Target, a UspA domain protein from Alicyclobacillus: MKHIVWAVDGSDCAWRAGDFARDFLEKWPEARLTAVFVHVPAVPTSEWTAEYAVQMEREAEKLAGELRGEIERRFAAFGPRVAFRVEHGAPAERIVRAADELGADLIVLGSHGKSTVDRLLMGSVSTAVLHRAKQAVLVVR

Starting nanobody, numbered sequentially along its chain: EVQLVESGGGVVQPGGSLRLSCVASRILSNMDIMAWYRQTPGNQRDWLATIFSDGSTNYADSVKGRFTVSRDNAKNTVYLQMNSLRPEDTALYYCRDSNRDYWGQGTLVTVSS

All structures and binding changes here are computed predictions, and none has been measured in the lab.

## Mutant 1: Thr50Ser and Arg96Tyr

In the starting binder, the first parent sequence, Thr50 (CDR2) hydrogen-bonds to the backbone of target Glu101. Binder Arg96 (CDR3) forms a salt bridge with target Glu87 and lies against the like-charged Arg85. Replacing both produces looser predicted binding.

Ser50 makes no lasting contact, and Tyr96 only grazes target Val86. The binder shifts, and its framework loses hydrogen bonds to target Arg85 and Arg94. The lost polar links probably helped hold it in position.

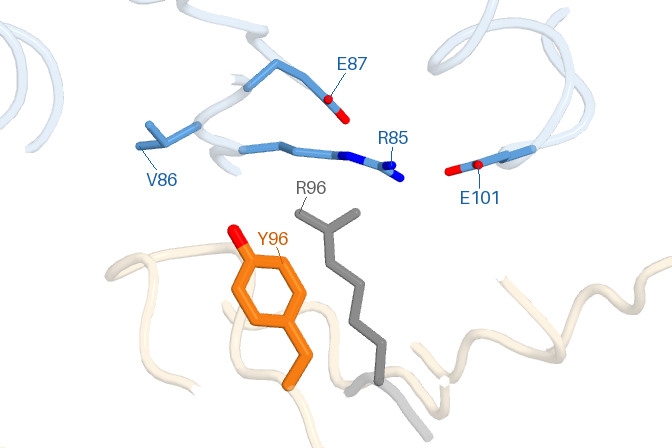
Arg96Tyr near target Arg85, Val86, Glu87 and Glu101, with the old side chain gray, the new one orange and target residues blue. Here and below, any dashes link polar atoms that lie close in one sampled model; the text counts only contacts that most of the models share.

## Mutant 2: Phe52His and Arg96Gly

Binder Phe52 (CDR2) rests on target Leu102, and binder Arg96 pairs with target Glu87. With these replacements, the binder is predicted to hold the target less tightly.

His52 hardly reaches Leu102, Gly96 has no side chain to offer, and the pose again moves. Giving up hydrophobic contact and a salt bridge together likely explains the loss.

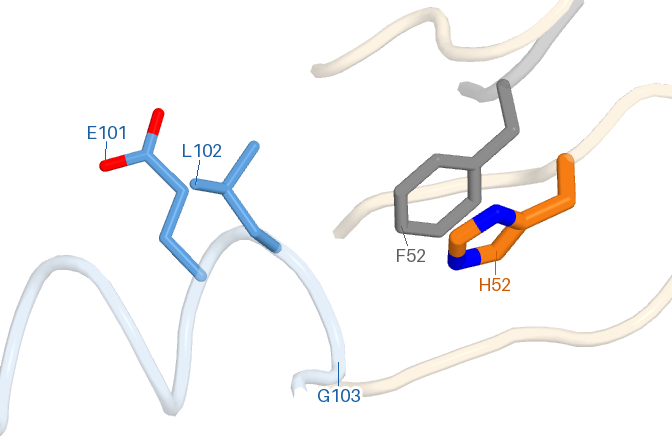
Phe52His beside target Glu101, Leu102 and Gly103.

## Mutant 3: Leu28Phe and Phe52Lys

Binder Leu28 (CDR1) has no stable contact with the target, while Phe52 leans on target Leu102. The predicted effect on binding is neutral, and the parent sequence stays.

Phe28 is also out of contact. Lys52 hydrogen-bonds to target His3 and the Leu102 backbone, but presses against the positive Arg32. Repulsion and lost aromatic packing may cancel the new bonds.

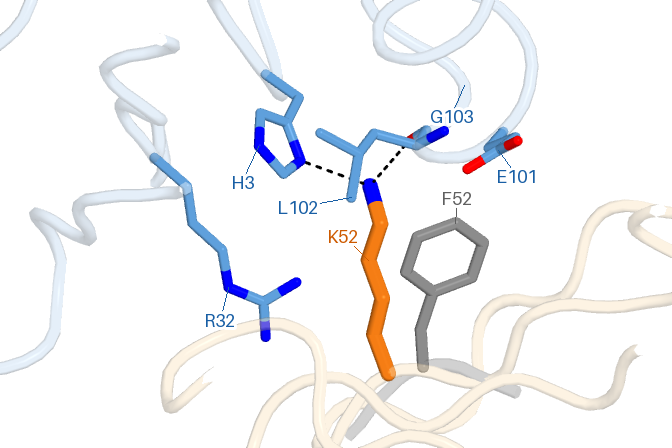
Phe52Lys among target His3, Arg32, Leu102 and Gly103.

## Mutant 4: Phe52Lys and Ser98Leu

Binder Phe52 sits against target Leu102, and Ser98 (CDR3) only brushes target Arg85. With both replacements in place, predicted binding is stronger, and this mutant becomes the parent sequence.

Lys52 again bonds to target His3 and the Leu102 backbone, now without crowding Arg32. Leu98 lightly touches target Arg85, Glu101 and Leu102. Binder Tyr37 and Ser53 lose their hydrogen bonds to target Arg85 and Arg32, respectively. Better placement of the lysine and added nonpolar surface could both contribute.

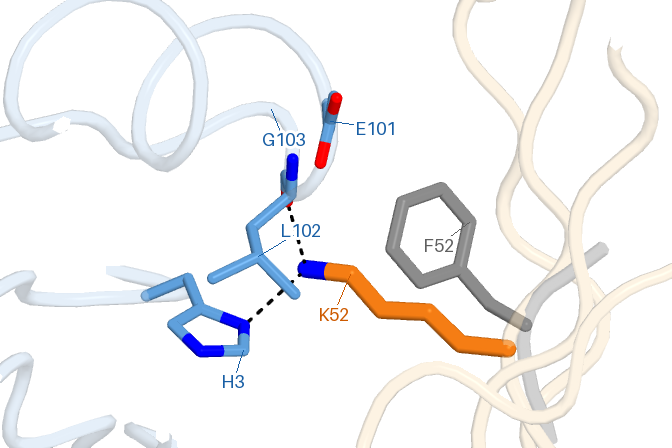
Phe52Lys with target His3, Glu101, Leu102 and Gly103.

## Mutant 5: Leu28Phe and Asn99Met

Binder Leu28 lies clear of the target, and Asn99 (CDR3) rests on target Ala83, in a strand. Carrying these replacements, the binder forms a stronger predicted interaction, and both pass into the parent sequence.

Phe28 stays out of contact, while Met99 spreads over target Arg32, Arg81 and Ala83. Its flexible, nonpolar chain plausibly suits the alanine and the hydrocarbon stems of the arginines. Nearby, binder Leu98 settles on target Leu102, Asp54 pairs with target Lys2, and Lys52 trades target His3 for the Gly103 backbone. Binder Ile33 loses its packing.

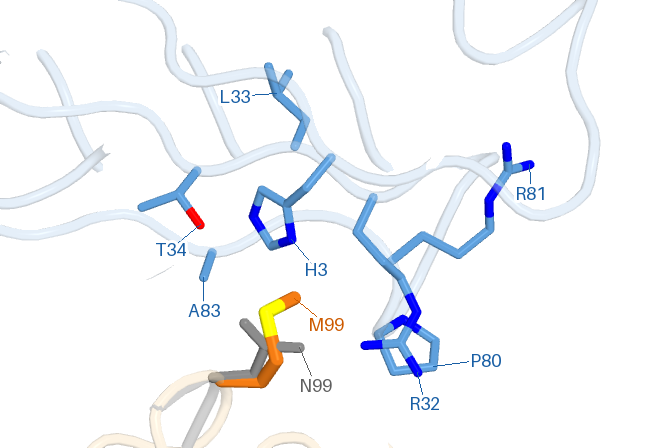
Asn99Met near target Arg32, Arg81 and Ala83, with the old binder laid onto the new pose.

## Mutant 6: Thr50Ala and Leu98Arg

Binder Thr50 bonds to the backbone of target Glu101, and Leu98 lies against target Leu102, both in a helix. Compared with the parent sequence, this pair produces far looser predicted binding.

The mutant finds no reliable placement, so its contacts cannot be read. Alanine lacks the hydroxyl for the hydrogen bond, and arginine brings charge to a hydrophobic contact. Either could be responsible.

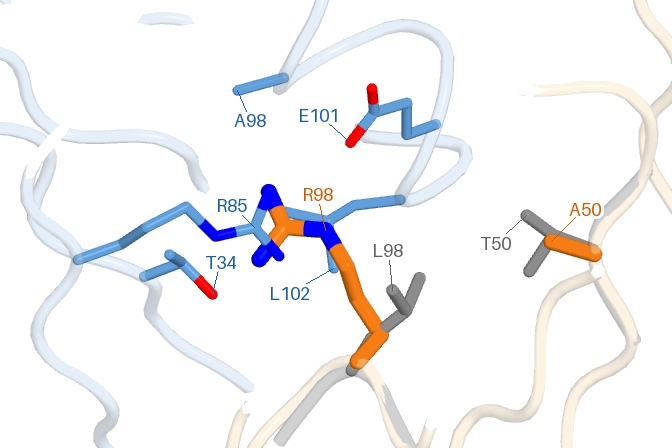
Leu98Arg and Thr50Ala laid onto the parent's pose, near target Arg85, Glu101 and Leu102.

## Mutant 7: Asn58Gly and Leu98Asn

Binder Asn58 (CDR2) hydrogen-bonds to the backbone of target Asp100, and Leu98 covers target Leu102. With these replacements, the binder appears in the prediction to bind much less tightly.

Again, the bound position is uncertain. Glycine cannot supply a side-chain hydrogen bond and asparagine is a poor partner for leucine, so two holds on the target helix are probably lost at once.

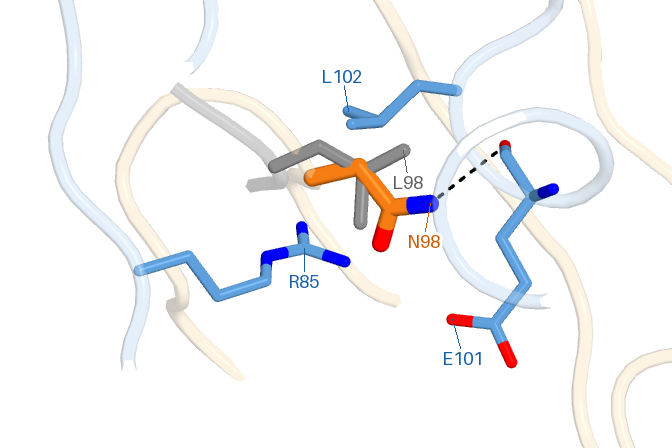
Leu98Asn by target Arg85, Glu101 and Leu102.

## Mutant 8: Asp54Ile and Asn58Ser

Binder Asp54 (CDR2) forms a salt bridge with target Lys2, and Asn58 bonds to the backbone of target Asp100. The change is predicted to destabilize binding.

Ile54 and Ser58 only skim those partners. Isoleucine has no charge to attract the lysine, and serine may be too short to keep the backbone bond.

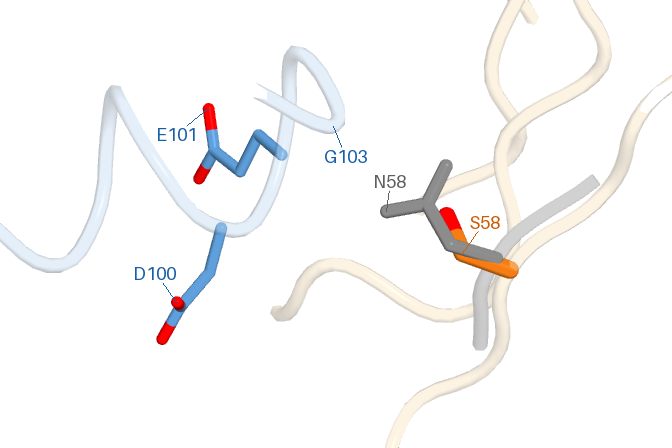
Asn58Ser near target Asp100, Glu101 and Gly103.

## Mutant 9: Asn30Ser and Lys52Arg

Binder Asn30 (CDR1) has no regular target partner, while Lys52 touches target Gly103 and bonds to its backbone. With these replacements in place, predicted binding is stronger, and the parent sequence takes up both.

Ser30 remains out of contact. Arg52 hydrogen-bonds to the backbones of target Lys2 and Leu102, and binder Met99 extends its packing to target Val82. Arginine's broad guanidinium group can bridge separate carbonyls, a likely advantage, although an indirect effect of Ser30 cannot be excluded.

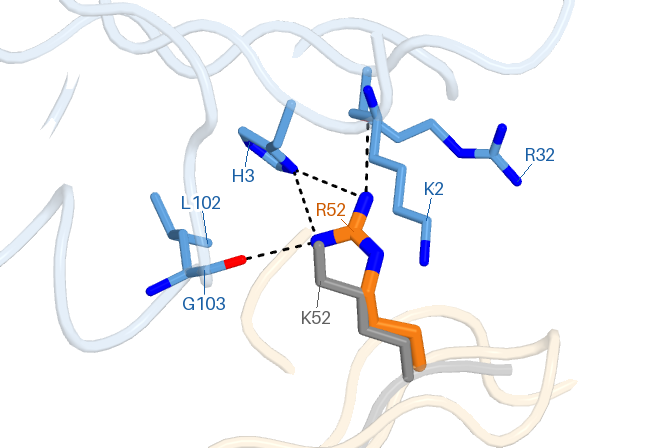
Lys52Arg among target Lys2, His3, Leu102 and Gly103.

## Mutant 10: Ser56Gly and Met99Asn

Binder Ser56 (CDR2) just brushes target Lys2, whereas Met99 lies across target Arg32, Arg81, Val82 and Ala83. Carrying these replacements, the binder forms a far weaker predicted interaction than the parent sequence does.

Gly56 loses touch with the target, and Asn99 only grazes target Arg32, Pro80 and Ala83. The loss of methionine's packing is the likelier cause, though glycine may also loosen CDR2.

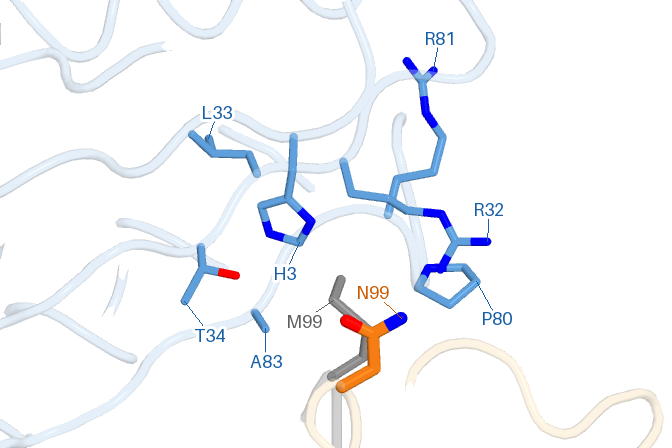
Met99Asn near target Arg32, Pro80, Arg81 and Ala83.

## Mutant 11: Arg96Ser and Leu98Phe

In the current parent sequence, binder Arg96 pairs with target Glu101, still close to target Arg85. Binder Leu98 rests on target Leu102. Replacing both produces much looser predicted binding.

No dependable pose emerges. Serine cannot form the salt bridge, and a rigid ring may not fit where leucine does, but their effects cannot be separated.

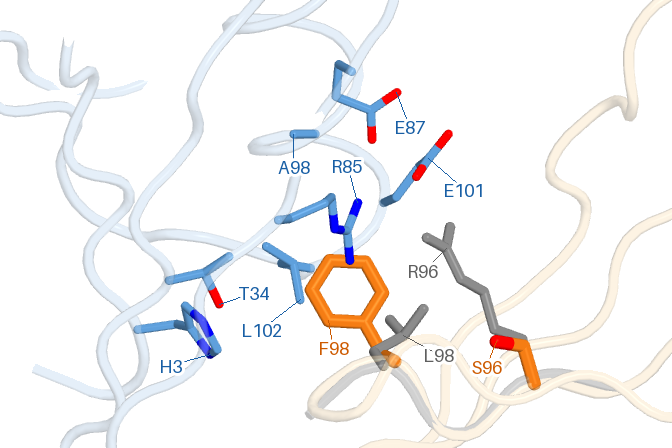
Leu98Phe and Arg96Ser laid onto the parent's pose, near target Arg85, Glu87, Glu101 and Leu102.

## Mutant 12: Ile33Tyr and Leu98Ile

Binder Ile33 (CDR1) makes glancing contact with target His3, and Leu98 sits on target Leu102. With these replacements, the binder is expected to bind far less tightly.

Tyr33 hydrogen-bonds to target His3 and lies against it, Arg32 and Leu102. Ile98 rests on target Glu101 instead of Leu102, and binder Met99 comes away from target Arg32, Arg81 and Val82. The bulky tyrosine or the differently branched isoleucine may displace CDR3, costing more than the new contacts return.

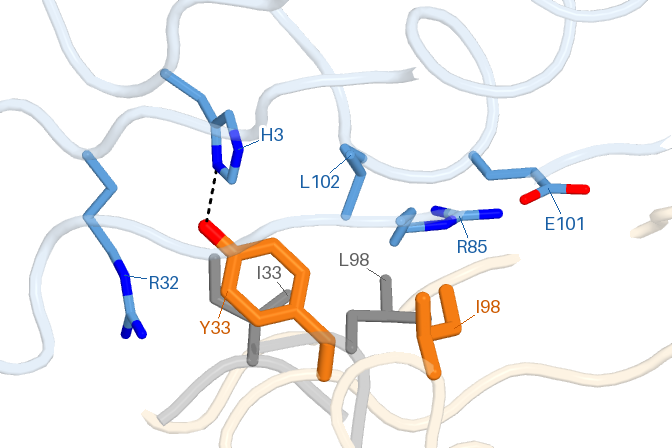
Ile33Tyr and Leu98Ile with target His3, Arg32, Glu101 and Leu102.

## Mutant 13: Asp32Asn and Asp54Arg

Binder Asp32 (CDR1) forms a salt bridge with target Arg32, as binder Asp54 does with target Lys2. The change is predicted to be strongly destabilizing for binding.

Asn32 keeps only faint contact with the arginine, and Arg54 pairs with target Glu30 instead of Lys2. This basic patch seems to favor acidic partners, and the new salt bridge does not make up the difference.

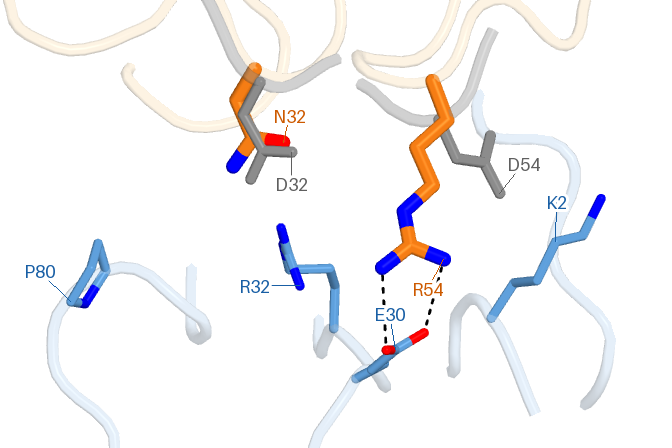
Asp54Arg and Asp32Asn near target Lys2, Glu30 and Arg32.

## Mutant 14: Ser56Glu and Met99Phe

Binder Ser56 is at the edge of contact with target Lys2, and Met99 covers target Arg32 and Arg81 through Ala83. With these replacements in place, predicted binding is far weaker than for the parent sequence.

Glu56 gains a salt bridge with Lys2, and Phe99 keeps methionine's partners while adding target His3. Binder Gln44 loses its hydrogen bond to target Arg94, but the contacts hardly explain so large a drop. The ring may simply fit less comfortably.

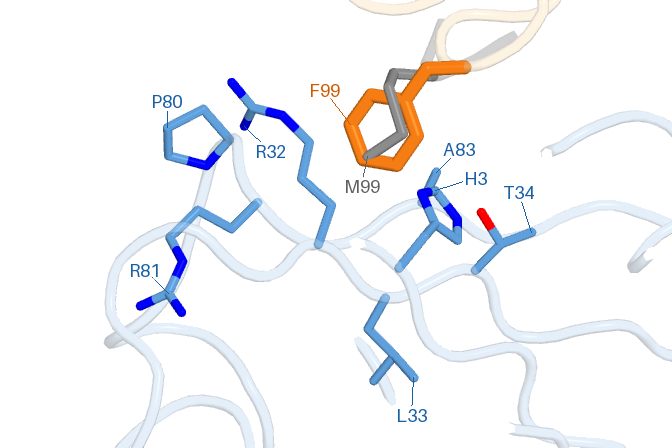
Met99Phe among target His3, Arg32, Arg81 and Ala83.

## Mutant 15: Ser53Phe and Met99Ala

Binder Ser53 (CDR2) lightly touches target Arg32, which is also part of the patch under binder Met99. Carrying these replacements, the binder forms a much weaker predicted interaction.

Neither Phe53 nor Ala99 holds a contact with the target. Alanine is presumably too short to cover the patch, and the added ring supplies nothing in exchange.

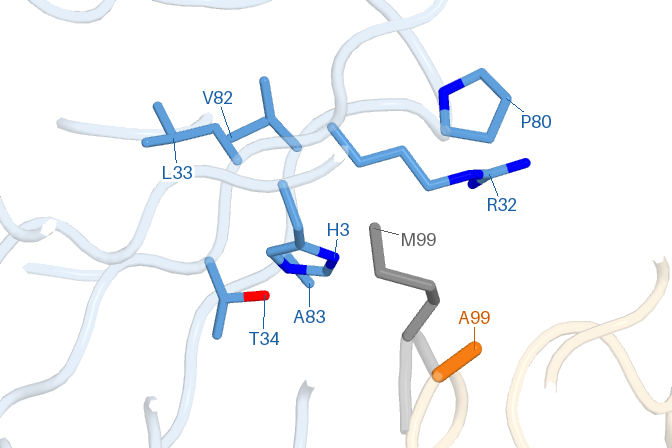
Met99Ala near target Arg32, Val82 and Ala83.

## Mutant 16: Ile33Val and Asp101Pro

Binder Ile33 grazes target His3, and binder Asp101 (CDR3) grazes target Arg85. Compared with the parent sequence, these replacements produce looser predicted binding.

Val33 makes only light contact with target His3 and Leu102, and Pro101 makes none that lasts. Binder Arg96 loses its salt bridge to target Glu101, possibly because removing the aspartate alters how CDR3 sits.

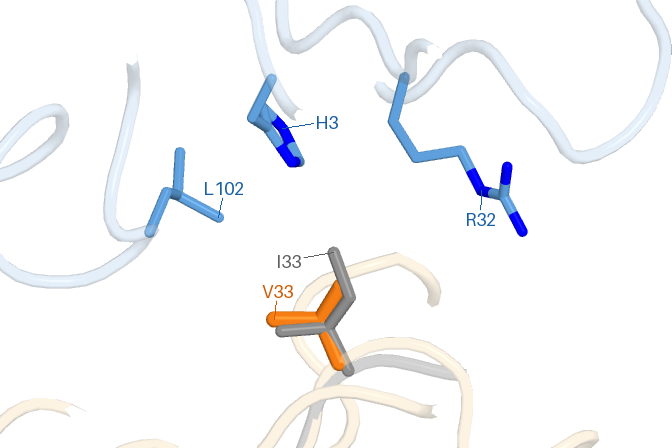
Ile33Val by target His3, Arg32 and Leu102.

## Mutant 17: Arg96Tyr and Asp101Phe

Binder Arg96 pairs with target Glu101, and binder Asp101 sits at the fringe of target Arg85. With these replacements, the binder is predicted to bind less tightly.

Phe101 lies along the target strand from Ala83 to Arg85, but Tyr96 finds no partner. Binder Gln44 also loses target Arg94, and Met99 loses target Val82. The new packing apparently cannot offset these losses and the missing salt bridge.

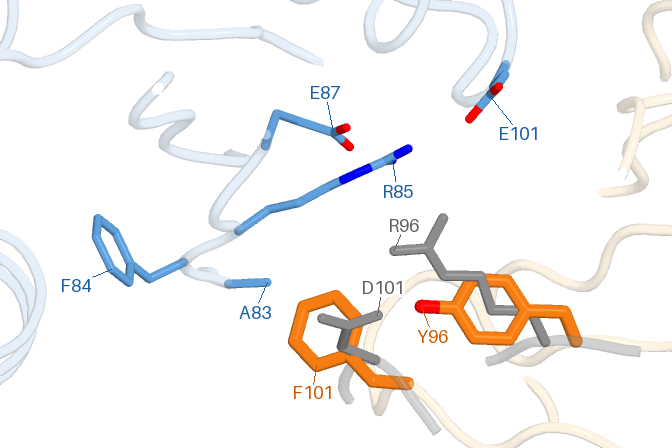
Asp101Phe and Arg96Tyr near target Ala83, Phe84, Arg85 and Glu101.

## Mutant 18: Asp32Glu and Asn58Lys

Binder Asp32 pairs with target Arg32, and Asn58 bonds to the backbone of target Asp100. The predicted effect on binding is destabilizing.

Glu32 and Lys58 preserve both interactions, and the only loss is binder Met99's contact with target Val82, so the contacts explain little. Longer, more flexible side chains may pay more to make the same bonds.

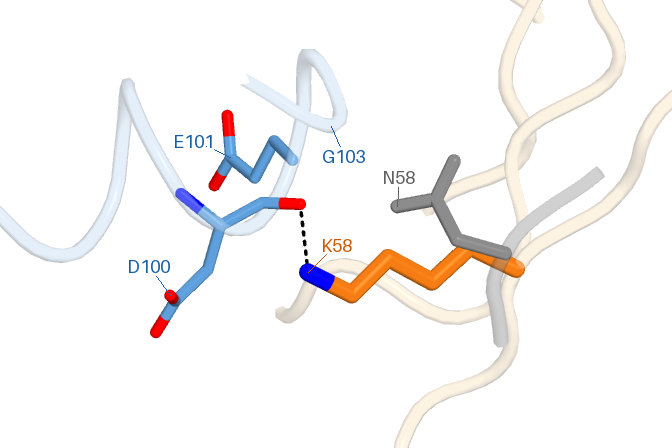
Asn58Lys beside target Asp100, Glu101 and Gly103.

## What the target wants from a binder

The best design is mutant 9, which differs from the start by Leu28Phe, Asn30Ser, Phe52Arg, Ser98Leu and Asn99Met. It has a confidently modelled interface and is predicted to bind far better than the starting nanobody.

Final sequence: EVQLVESGGGVVQPGGSLRLSCVASRIFSSMDIMAWYRQTPGNQRDWLATIRSDGSTNYADSVKGRFTVSRDNAKNTVYLQMNSLRPEDTALYYCRDLMRDYWGQGTLVTVSS

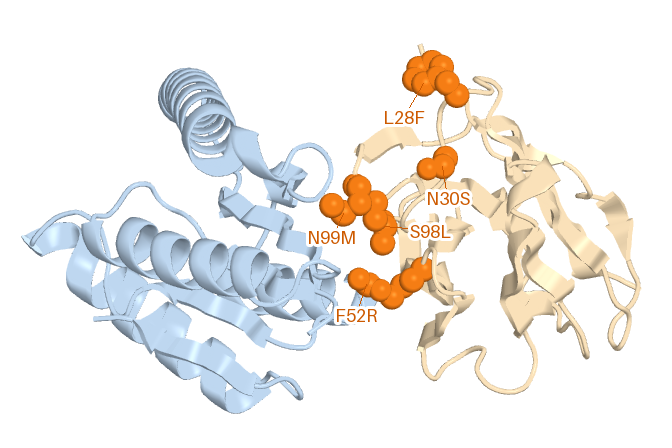
The final complex, with the target pale blue, the binder pale orange and side chains that differ from the start as orange spheres.

The predictions favor a nonpolar pair in CDR3: Leu98 against target Leu102, and a long, flexible Met99 across target Arg32, Arg81, Val82 and Ala83. Around them, they favor short acidic residues, binder Asp32 and Asp54, facing target Arg32 and Lys2, and binder Arg96 paired with target Glu101.

Hydrogen-bond donors suit the exposed target backbone: binder Thr50 for Glu101, Asn58 for Asp100, and Arg52 for Lys2 and Leu102. In the binder's framework, Tyr37 and Trp47 rest on target Glu101, and Gln44 bonds to target Arg94 and Arg97. Binder Phe28 and Ser30 make no lasting contact and may be passengers.

Every mutant changes two residues, so preferences at single positions are inferences. With that limit, the predictions argue against removing the salt bridges or backbone hydrogen bonds, putting polar, aromatic or beta-branched residues in place of Leu98, and shortening or stiffening Met99. They also disfavor new contacts that come at the expense of the CDR3 packing.